# Shaping a minibinder to a patchy site on a DUF2513 protein

Charged side chains, exposed hydrophobic groups and a glycine-rich loop all lie close together at this site on a DUF2513 domain-containing protein from Weissella. A binder had to cover the greasy patches while leaving the nearby charges and backbone groups with either a partner or access to water.

Target sequence, possibly one domain of the protein: MKLLEDNVRSVLLDMEDHMKLHEDWQNRDLMDASERTKINIDDYVYTIDNLLDGGYILGKRLGTMGDGDIYMIKSLSFSGHQFLDTVRSPEIWRQTKNVTSKVGSVTVEILSQVATNIISKQLGLN

Starting minibinder, 66 residues: SPGRRPRLAIYDLESGEYVGVPDSVDWSKYWDEIQRKIEENPDEPSSLIVEDDDGRRYEVIILWED

The predicted pose of the binder on its target:
Amino acid sequence: MKLLEDNVRSVLLDMEDHMKLHEDWQNRDLMDASERTKINIDDYVYTIDNLLDGGYILGKRLGTMGDGDIYMIKSLSFSGHQFLDTVRSPEIWRQTKNVTSKVGSVTVEILSQVATNIISKQLGLN
Amino acid sequence: SPGRRPRLAIYDLESGEYVGVPDSVDWSKYWDEIQRKIEENPDEPSSLIVEDDDGRRYEVIILWED
């Protein structure tokens, strides 16, 4: 399963727009979000797993004997908000993907580092 | 780290069929109890009954996988 860059950004934007204060998302909320974002459920869950593992969203996961886990997603983390702010601009995002398209597989951390470097260069902070 | 991991198996209590993760259960009601059973019974099977919004009951079996 390959992590898709656009799914990372789309999942976080959708969470920002729809997740309410003091309202955890469970599996049923992830299904709704998968439909809303037009990301199939397998890719959606894979994206969630990468965001949890990277600390970009806060939540818990319990394994099952089947193919799915039980999720309890609390919020975007501080790092998740920072990442989203760096890639919110479609222009910054396009430039980020242009840089990362040269590698075979990317992580959320690589996306974050590349986007931050692009912003720093545009602001002259080198 | 890969050690022994708890894994849940969820069955419809009436039919005995495996159901995956039923969307009708509010898992926030049971999360703390599940975590407590995991912590208090490491490497040992345990179980609980959960109920969805419609009154349908499920058995949640906590198993340990190497």
């Amino acid at each position: 399963m390959k992590l898709l860059e656009d799914n990372v950004r789309s999942v976080l934007l959708d969470m920002e727009d729809h997740m309410k204060l003091h309202e955890d998302w469970q599996n049923r909320d992830l299904m709704d979000a998968s439909e809303r974002t037009k990301i199939n459920i397998d890719d959606y869950v894979y994206t969630i797993d990468n965001l949890l593992d990277g600390g970009y969203i806060l939540g818990k996961r319990l394994g099952t004997m089947g193919d799915g886990d039980i999720y309890m997603i609390k919020s975007l983390s501080f790092s998740g908000h920072q990442f989203l702010d760096t890639v919110r601009s479609p222009e910054i995002w396009r430039q980020t993907k242009n840089v990362t398209s040269k590698v075979g597989s990317v992580t959320v951390e690589i996306l974050s580092q590349v986007a931050t470097n692009i912003i720093s260069k545009q602001l002259g902070l080198n | 780290s890969p050690g022994r991991r708890p894994r849940l198996a969820i069955y419809d209590l009436e039919s005995g069929e495996y159901v995956g993760v039923p969307d009708s259960v509010d898992w926030s009601k049971y999360w703390d109890e599940i975590q407590r059973k995991i912590e208090e019974n490491p490497d040992e099977p345990s179980s609980l009954i959960v109920e969805d919004d419609d009154g349908r009951r499920y058995e949640v079996i906590i198993l340990w996988e190497d």

All structures and binding effects described here were computed, not measured. Each mutant was built from the best design so far, called the parent sequence, and compared with it. Substitutions always refer to the binder.

## 1. Asp53→Glu

Asp53, in a binder loop, only grazed the target's Arg28. With Glu in its place, predicted association was on par with the parent sequence, which was kept. The longer acid still barely reached the arginine, so the extra methylene apparently added nothing.

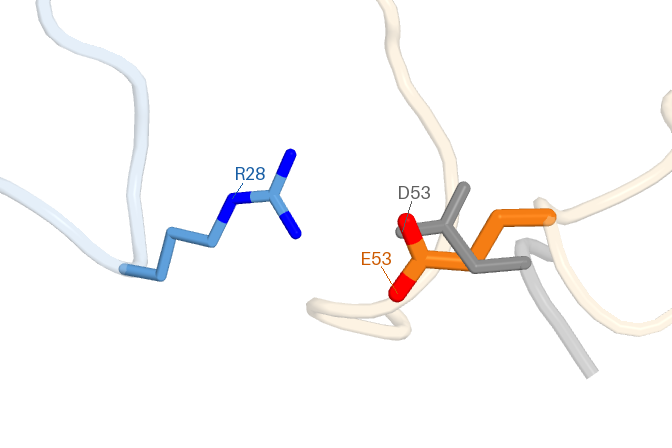
Asp53→Glu beside target Arg28, with the old side chain gray, the new one orange and target residues blue. The close-ups each come from a single predicted structure, whose polar contacts are dashed; the text follows the consensus of the predictions, so the two can differ.

## 2. Arg7→Leu, Val25→His and Trp31→Tyr

Arg7, on the binder's first strand, lay against target Gly63, Thr64 and Met65 and hydrogen-bonded to the Thr64 backbone. Loop residue Val25 brushed target Gln26 and Arg28, while helical Trp31 covered target Lys60, Arg61, Leu62, Ile70 and Met72.

This mutant showed a large loss in predicted affinity and was dropped. It could not be placed reliably on the target, so the damage could not be traced to any one substitution.

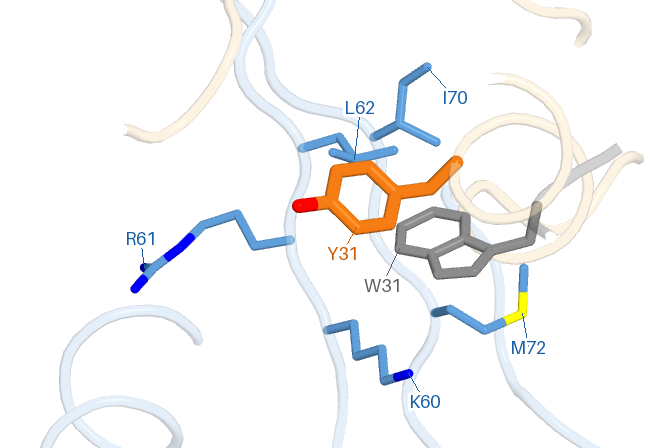
Trp31→Tyr, laid onto the earlier design's pose, with target Lys60, Arg61, Leu62, Ile70 and Met72.

## 3. Ser28→Asn

Ser28, in the binder's helix, made slight contact with target Gln26 and Met72. Asn was predicted to leave binding essentially unchanged and was not adopted. It packed on both residues and hydrogen-bonded to the backbone of target Asp24, while binder Trp31 reached target Tyr71. The new hydrogen bond may only have repaid the cost of taking the amide out of water.

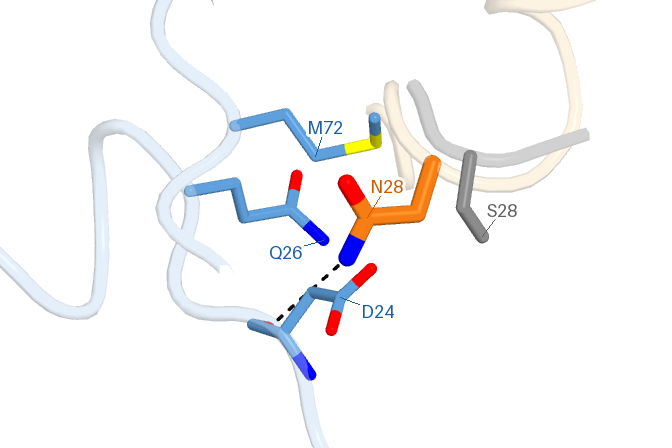
Ser28→Asn with target Asp24, Gln26 and Met72.

## 4. Leu8→Arg and Trp27→Phe

Leu8, on the first strand, rested on target Leu62 and formed backbone hydrogen bonds with target Gly63 and Met65. Helical Trp27 lay on target Ile70, its backbone bonded to target Gln26.

Modelled association was strongly disfavored relative to the parent sequence, which stayed. No dependable pose emerged. A charge against a leucine and a smaller ring over an isoleucine could each have been costly.

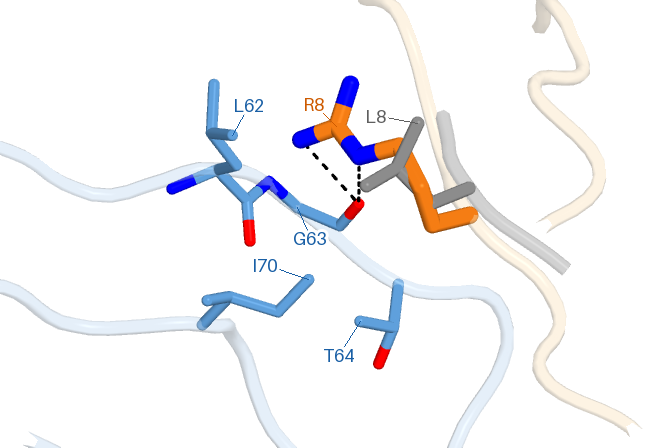
Leu8→Arg with target Leu62, Gly63, Thr64 and Ile70.

## 5. Leu8→Glu, Asp26→Phe and Ile38→Tyr

Leu8 packed on target Leu62, loop residue Asp26 hydrogen-bonded to target Gln26, and helical Ile38 skimmed target Leu62. Predicted affinity fell steeply, and the mutant was discarded. Its position on the target was again uncertain. Putting a carboxylate in a nonpolar contact was a plausible cause, but so was removing the hydrogen-bonding side chain of Asp26.

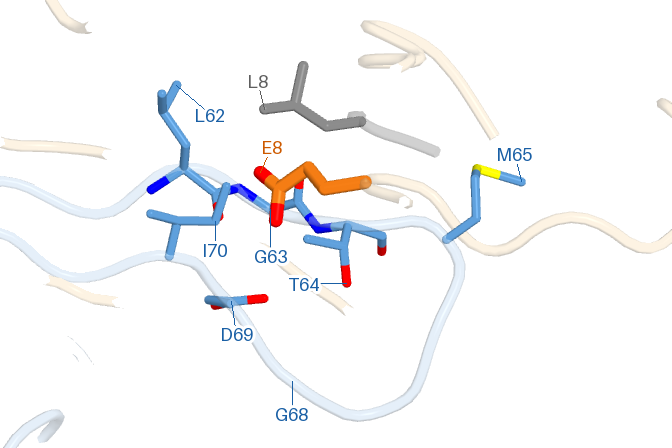
Leu8→Glu, laid onto the earlier design's pose, with target Leu62 to Met65 and Gly68 to Ile70.

## 6. Ser24→Trp and Gln35→Glu

Ser24, in a loop, scarcely met target Arg28, and helical Gln35 scarcely met target Leu62. The pair of substitutions was predicted to strengthen binding, and this mutant became the parent sequence.

Trp24 packed on target Arg28, Glu35 formed a salt bridge with target Lys60, and binder Trp31 gained contact with target Tyr71. Aromatic rings pair well with arginine, as carboxylates do with lysine, so either substitution could have helped.

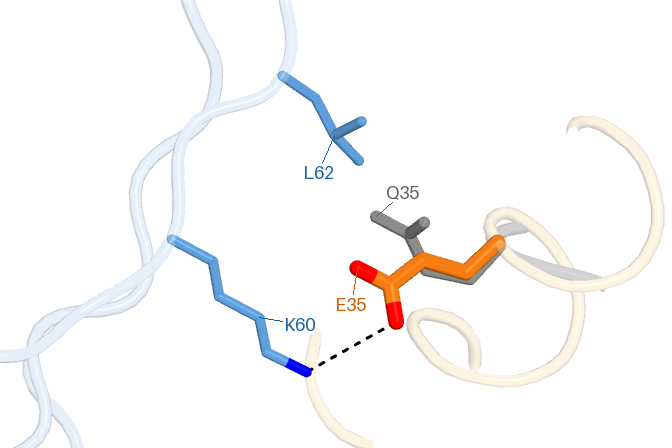
Gln35→Glu with target Lys60 and Leu62.

## 7. Trp31→Ile

Trp31 now spread from the helix across target Lys60 to Leu62 and Ile70 to Met72. For the binder carrying Ile31, computed association was favored over the parent sequence, and the substitution was carried forward.

Ile31 touched only target Lys60, Leu62 and Met72, and binder Ser28 lost its packing on Met72. However, binder Trp27, Ile34 and Glu65 gained contacts with target Met72, Leu62 and Met65, respectively. Removing the bulky ring probably let its neighbors settle closer. A side chain that touches many residues is not necessarily the best fit.

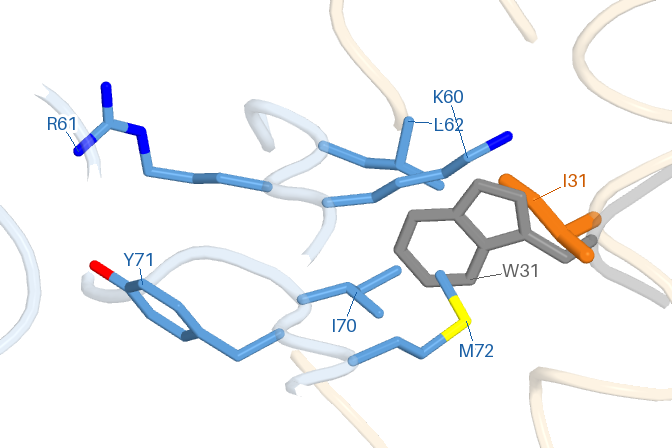
Trp31→Ile with target Lys60 to Leu62 and Ile70 to Met72.

## 8. Trp24→Lys, Glu35→Gln and Pro42→Ala

Trp24 lay on target Arg28, Glu35 paired with target Lys60, and loop residue Pro42 had no lasting target contact. The result was a loss of predicted affinity, so the parent sequence stood.

Lys24 hardly touched the arginine, Gln35 lost the salt bridge, and Ala42 stayed clear of the target. Binder Trp27 and Glu65 also lost their methionine contacts, although Leu8 reached target Thr64. Breaking an ion pair and placing a cation near an arginine were both likely penalties.

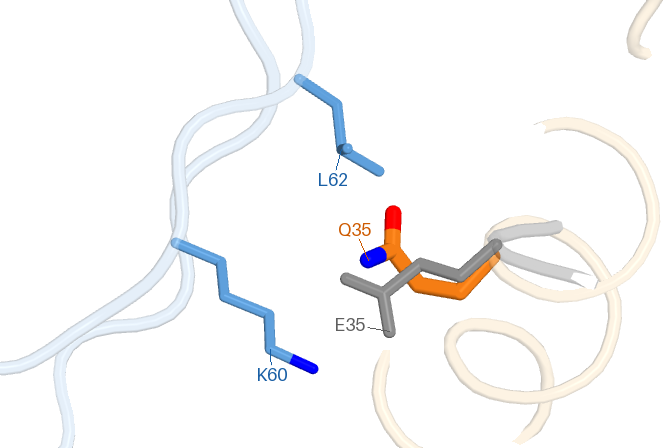
Glu35→Gln with target Lys60 and Leu62.

## 9. Arg7→Gln, Val21→His and Ser28→Ala

Arg7 ran along target Gly63 to Met65, loop residue Val21 sat on target Ile70, and Ser28 brushed target Gln26 and Met72. Together the substitutions were expected to weaken binding greatly, and none was kept.

Gln7 still contacted the same loop, His21 still met Ile70, and Ala28 remained marginal. These contacts did not explain the drop, though a larger, more polar imidazole may have fitted poorly where valine had been.

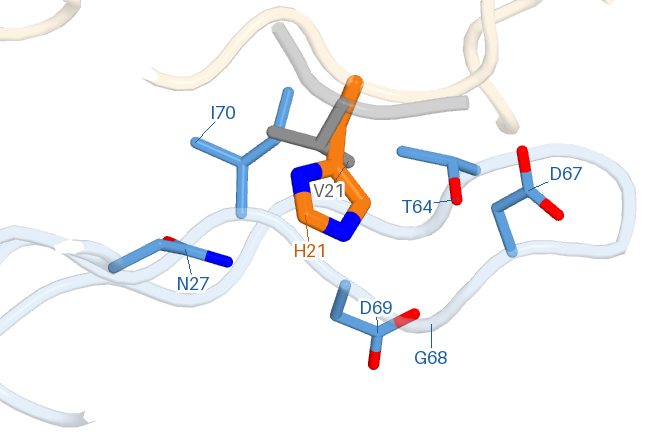
Val21→His with target Asn27, Thr64 and Asp67 to Ile70.

## 10. Leu8→Gly and Trp24→Phe

Leu8 leaned on target Leu62, and Trp24 on target Arg28. Predicted association was far less favorable than for the parent sequence, which was retained.

Phe24 stayed on the arginine and Gly8 kept its backbone hydrogen bonds, but binder positions 8, 31 and 34 all lost contact with target Leu62. This suggested that Leu8 held together a hydrophobic cluster that backbone pairing could not replace.

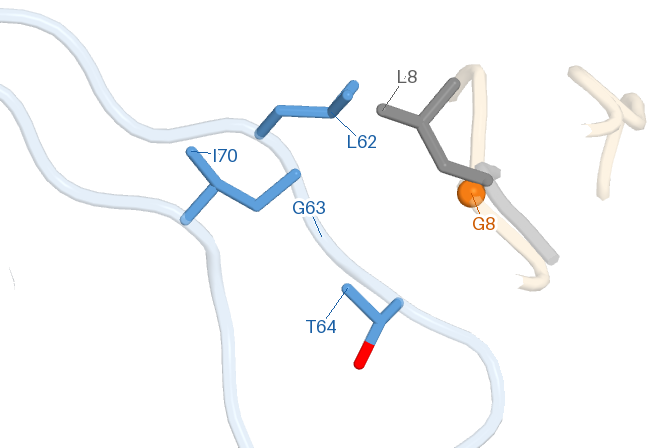
Leu8→Gly with target Leu62, Gly63, Thr64 and Ile70.

## 11. Tyr18→Phe and Ile31→Ala

Tyr18, on the second strand, packed on target Gly66 and hydrogen-bonded to its backbone. Ile31 contacted target Lys60, Leu62 and Met72. Predicted affinity was about equal to that of the parent sequence, so nothing was carried forward.

Phe18 gave up the hydrogen bond but touched target Met65 as well as Gly66, and Ala31 kept only Met72. Binder Ser28 gained hydrogen bonds to target Asp24 and Gln26. Either the lost contacts mattered little or the new ones offset them.

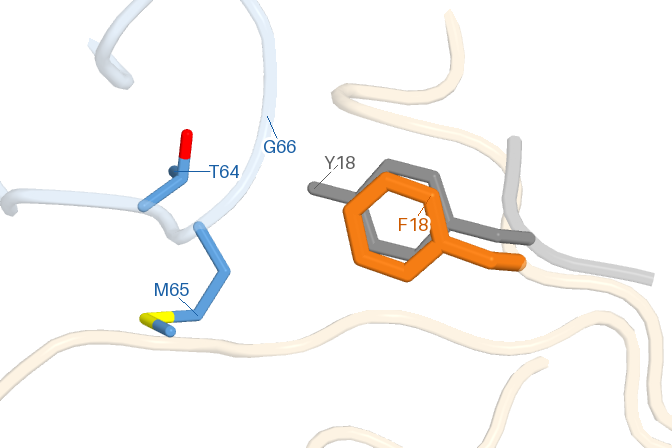
Tyr18→Phe with target Thr64, Met65 and Gly66.

## 12. Asp23→Leu, Trp24→Thr and Leu63→Val

Loop residue Asp23 only grazed target Arg28, its neighbor Trp24 packed on that arginine, and Leu63, on the fourth strand, touched target Met65. This combination was predicted to strengthen binding and became the new parent sequence.

Leu23 packed on target Asn27, Arg28 and Met31, while Thr24 barely reached Arg28 and Val63 left the interface. Binder Val21 and Leu8 gained target Asn27 and Thr64, respectively, whereas Tyr18 lost target Gly66 and Trp27 lost target Met72.

Leu23 was the likeliest contributor, though it was never tested alone. Arginine has a nonpolar stem, and a leucine could cover it together with the nearby methionine.

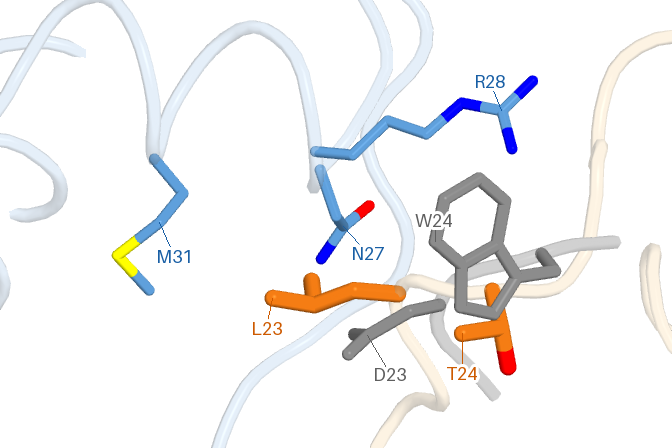
Asp23→Leu and Trp24→Thr with target Asn27, Arg28 and Met31.

## 13. Leu8→Phe and Gly20→Ala

Leu8 now contacted target Leu62 and Thr64, and loop residue Gly20 skimmed target Asp67. Computed association was disfavored relative to the parent sequence, and the mutant was set aside.

Phe8 kept the leucine's contacts and Ala20 remained peripheral. Binder Ile31 shifted from target Leu62 to Lys60, and Trp27 gained packing on target Gln26 and Met72. The ring may have crowded the cluster, or alanine may have strained a loop that needed glycine.

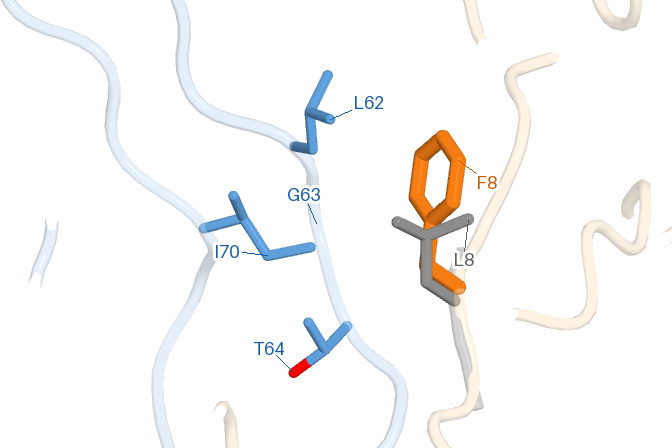
Leu8→Phe with target Leu62, Gly63, Thr64 and Ile70.

## 14. Leu8→Pro, Gly20→Ser and Ile31→Met

Leu8 paired with the backbone of target Gly63 and Met65 and, like Ile31, packed on target Leu62. Gly20 lay at the edge of target Asp67. This mutant lost a great deal of predicted affinity and was rejected.

Pro8 kept Leu62 but lost target Thr64 and the hydrogen bond to Gly63, consistent with proline's lack of a backbone NH. Ser20 bonded to the Asp67 backbone, binder Met31 moved to target Met72, and Ile38 reached Leu62. Disrupted strand pairing was a likely part of the cost.

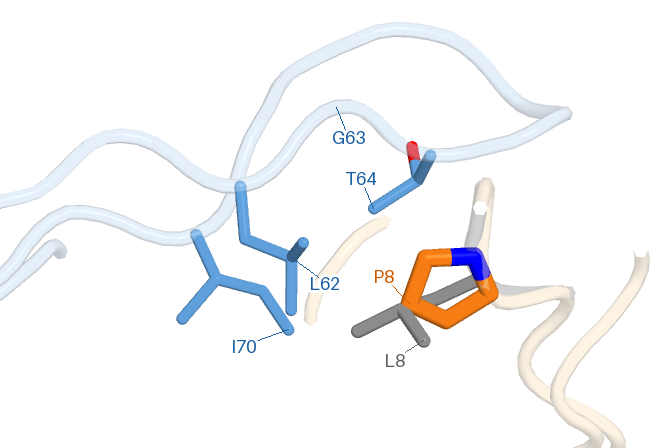
Leu8→Pro with target Leu62, Gly63, Thr64 and Ile70.

## 15. Ala9→Leu

Ala9, on the first strand, touched target Met65. Leu was expected to leave binding about where it was, and Ala was retained. The larger side chain met the same methionine and nothing more, suggesting there was no pocket to fill.

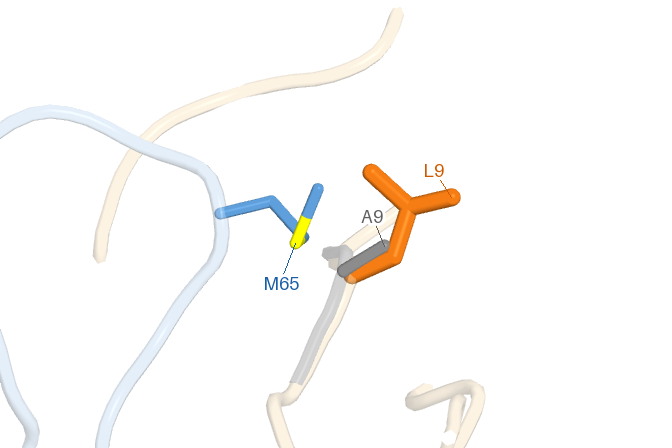
Ala9→Leu with target Met65.

## 16. Glu65→Gln

Binder Glu65, on the fourth strand, made only glancing contact with target Met65. With Gln there, modelled association matched that of the parent sequence, which remained in place. Gln65 packed on the methionine, but this contact and the loss of charge seemed to matter little.

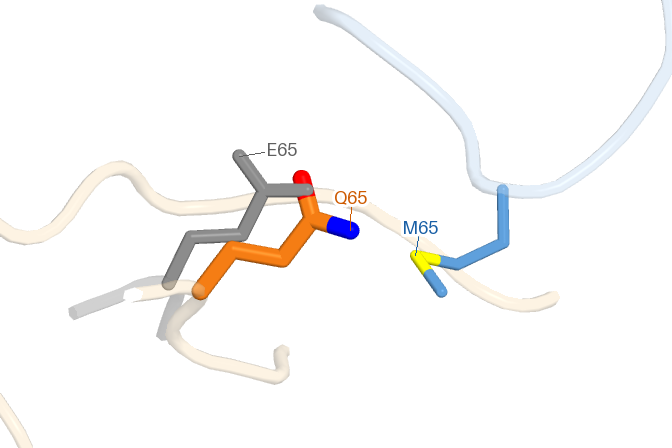
Binder Glu65→Gln with target Met65.

## 17. Arg7→Gln

Arg7 lay along target Gly63 to Met65 and hydrogen-bonded to the Thr64 backbone. Predicted affinity was roughly level, and Arg was kept. Gln7 packed on Thr64 and Met65 without that bond, and binder Ala9 lost target Met65.

Neither the charge nor the hydrogen bond appeared essential. This pointed toward Val21→His or Ser28→Ala as the trouble in mutant 9, although that mutant had a different parent sequence.

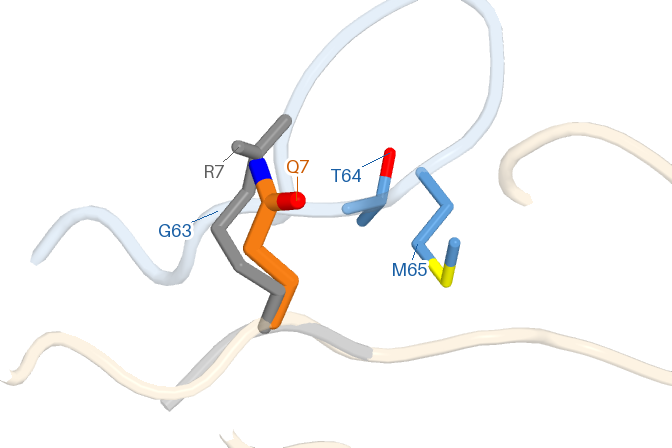
Arg7→Gln with target Gly63, Thr64 and Met65.

## 18. Arg7→Lys, Leu8→Gln and Asp26→Ser

Arg7 bonded to the backbone of target Thr64, Leu8 packed on target Leu62 and Thr64, and Asp26 hydrogen-bonded to target Gln26. These substitutions were predicted to weaken binding and were not adopted.

Lys7 kept its packing but lost the hydrogen bond, Gln8 kept only its backbone bonds, and Ser26 switched to target Arg28. Binder Ile31 gained target Lys60 and Ile70. Since position 7 had tolerated change, the lost nonpolar contact at position 8 was the stronger suspect.

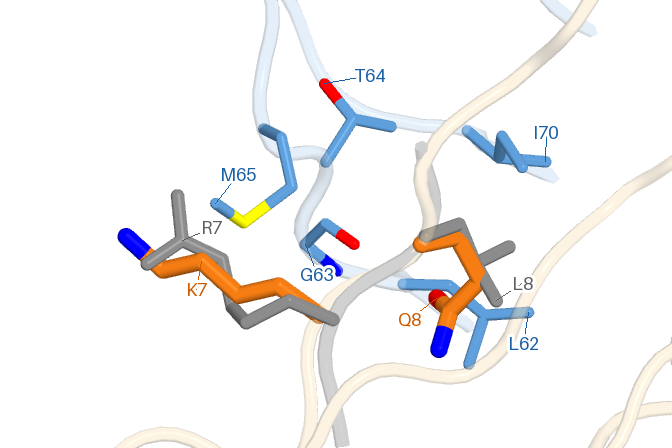
Leu8→Gln and Arg7→Lys with target Leu62 to Met65 and Ile70.

## What this target asks of a binder

The best design was mutant 12, which differed from the start by Asp23→Leu, Ser24→Thr, Trp31→Ile, Gln35→Glu and Leu63→Val. It had a confidently modelled interface and was predicted to bind far better than the starting design.

Final sequence: SPGRRPRLAIYDLESGEYVGVPLTVDWSKYIDEIERKIEENPDEPSSLIVEDDDGRRYEVIIVWED

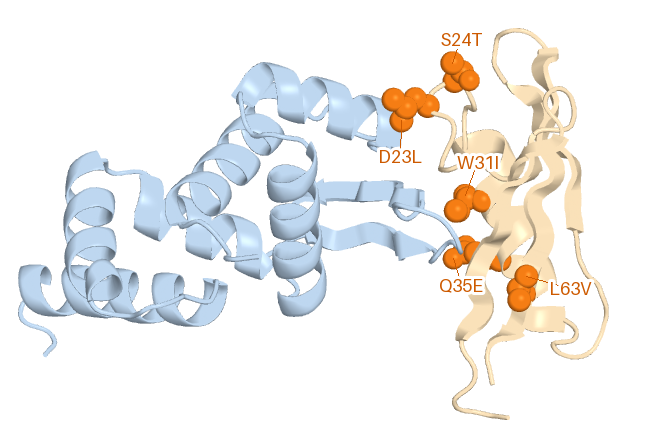
The final complex, with the target pale blue, the binder pale orange and side chains that differ from the start as orange spheres.

The predictions favored a binder strand paired with the backbone of target Gly63 and Met65, with leucine at position 8 joining Ile31 and Ile34 around target Leu62. Every mutant that replaced Leu8 fared worse, although each carried other substitutions too. At position 31, compact isoleucine was preferred to tryptophan, the only gain traced to a single substitution.

Around that core, the favored design placed Leu23 against target Asn27, Arg28 and Met31, and Val21 and Trp27 on target Ile70. Polar partners completed it, with binder Glu35 at target Lys60, binder Asp26 at target Gln26 and, in the final model, binder Asp53 at target Arg28. Positions 7, 9, 28, 53 and 65 each tolerated a substitution without predicted benefit.

The computed results argued against charged, polar or aromatic residues, glycine or proline at position 8, and against tryptophan's bulk at 31. More tentatively, they discouraged histidine at 21 and removal of the acid at 35.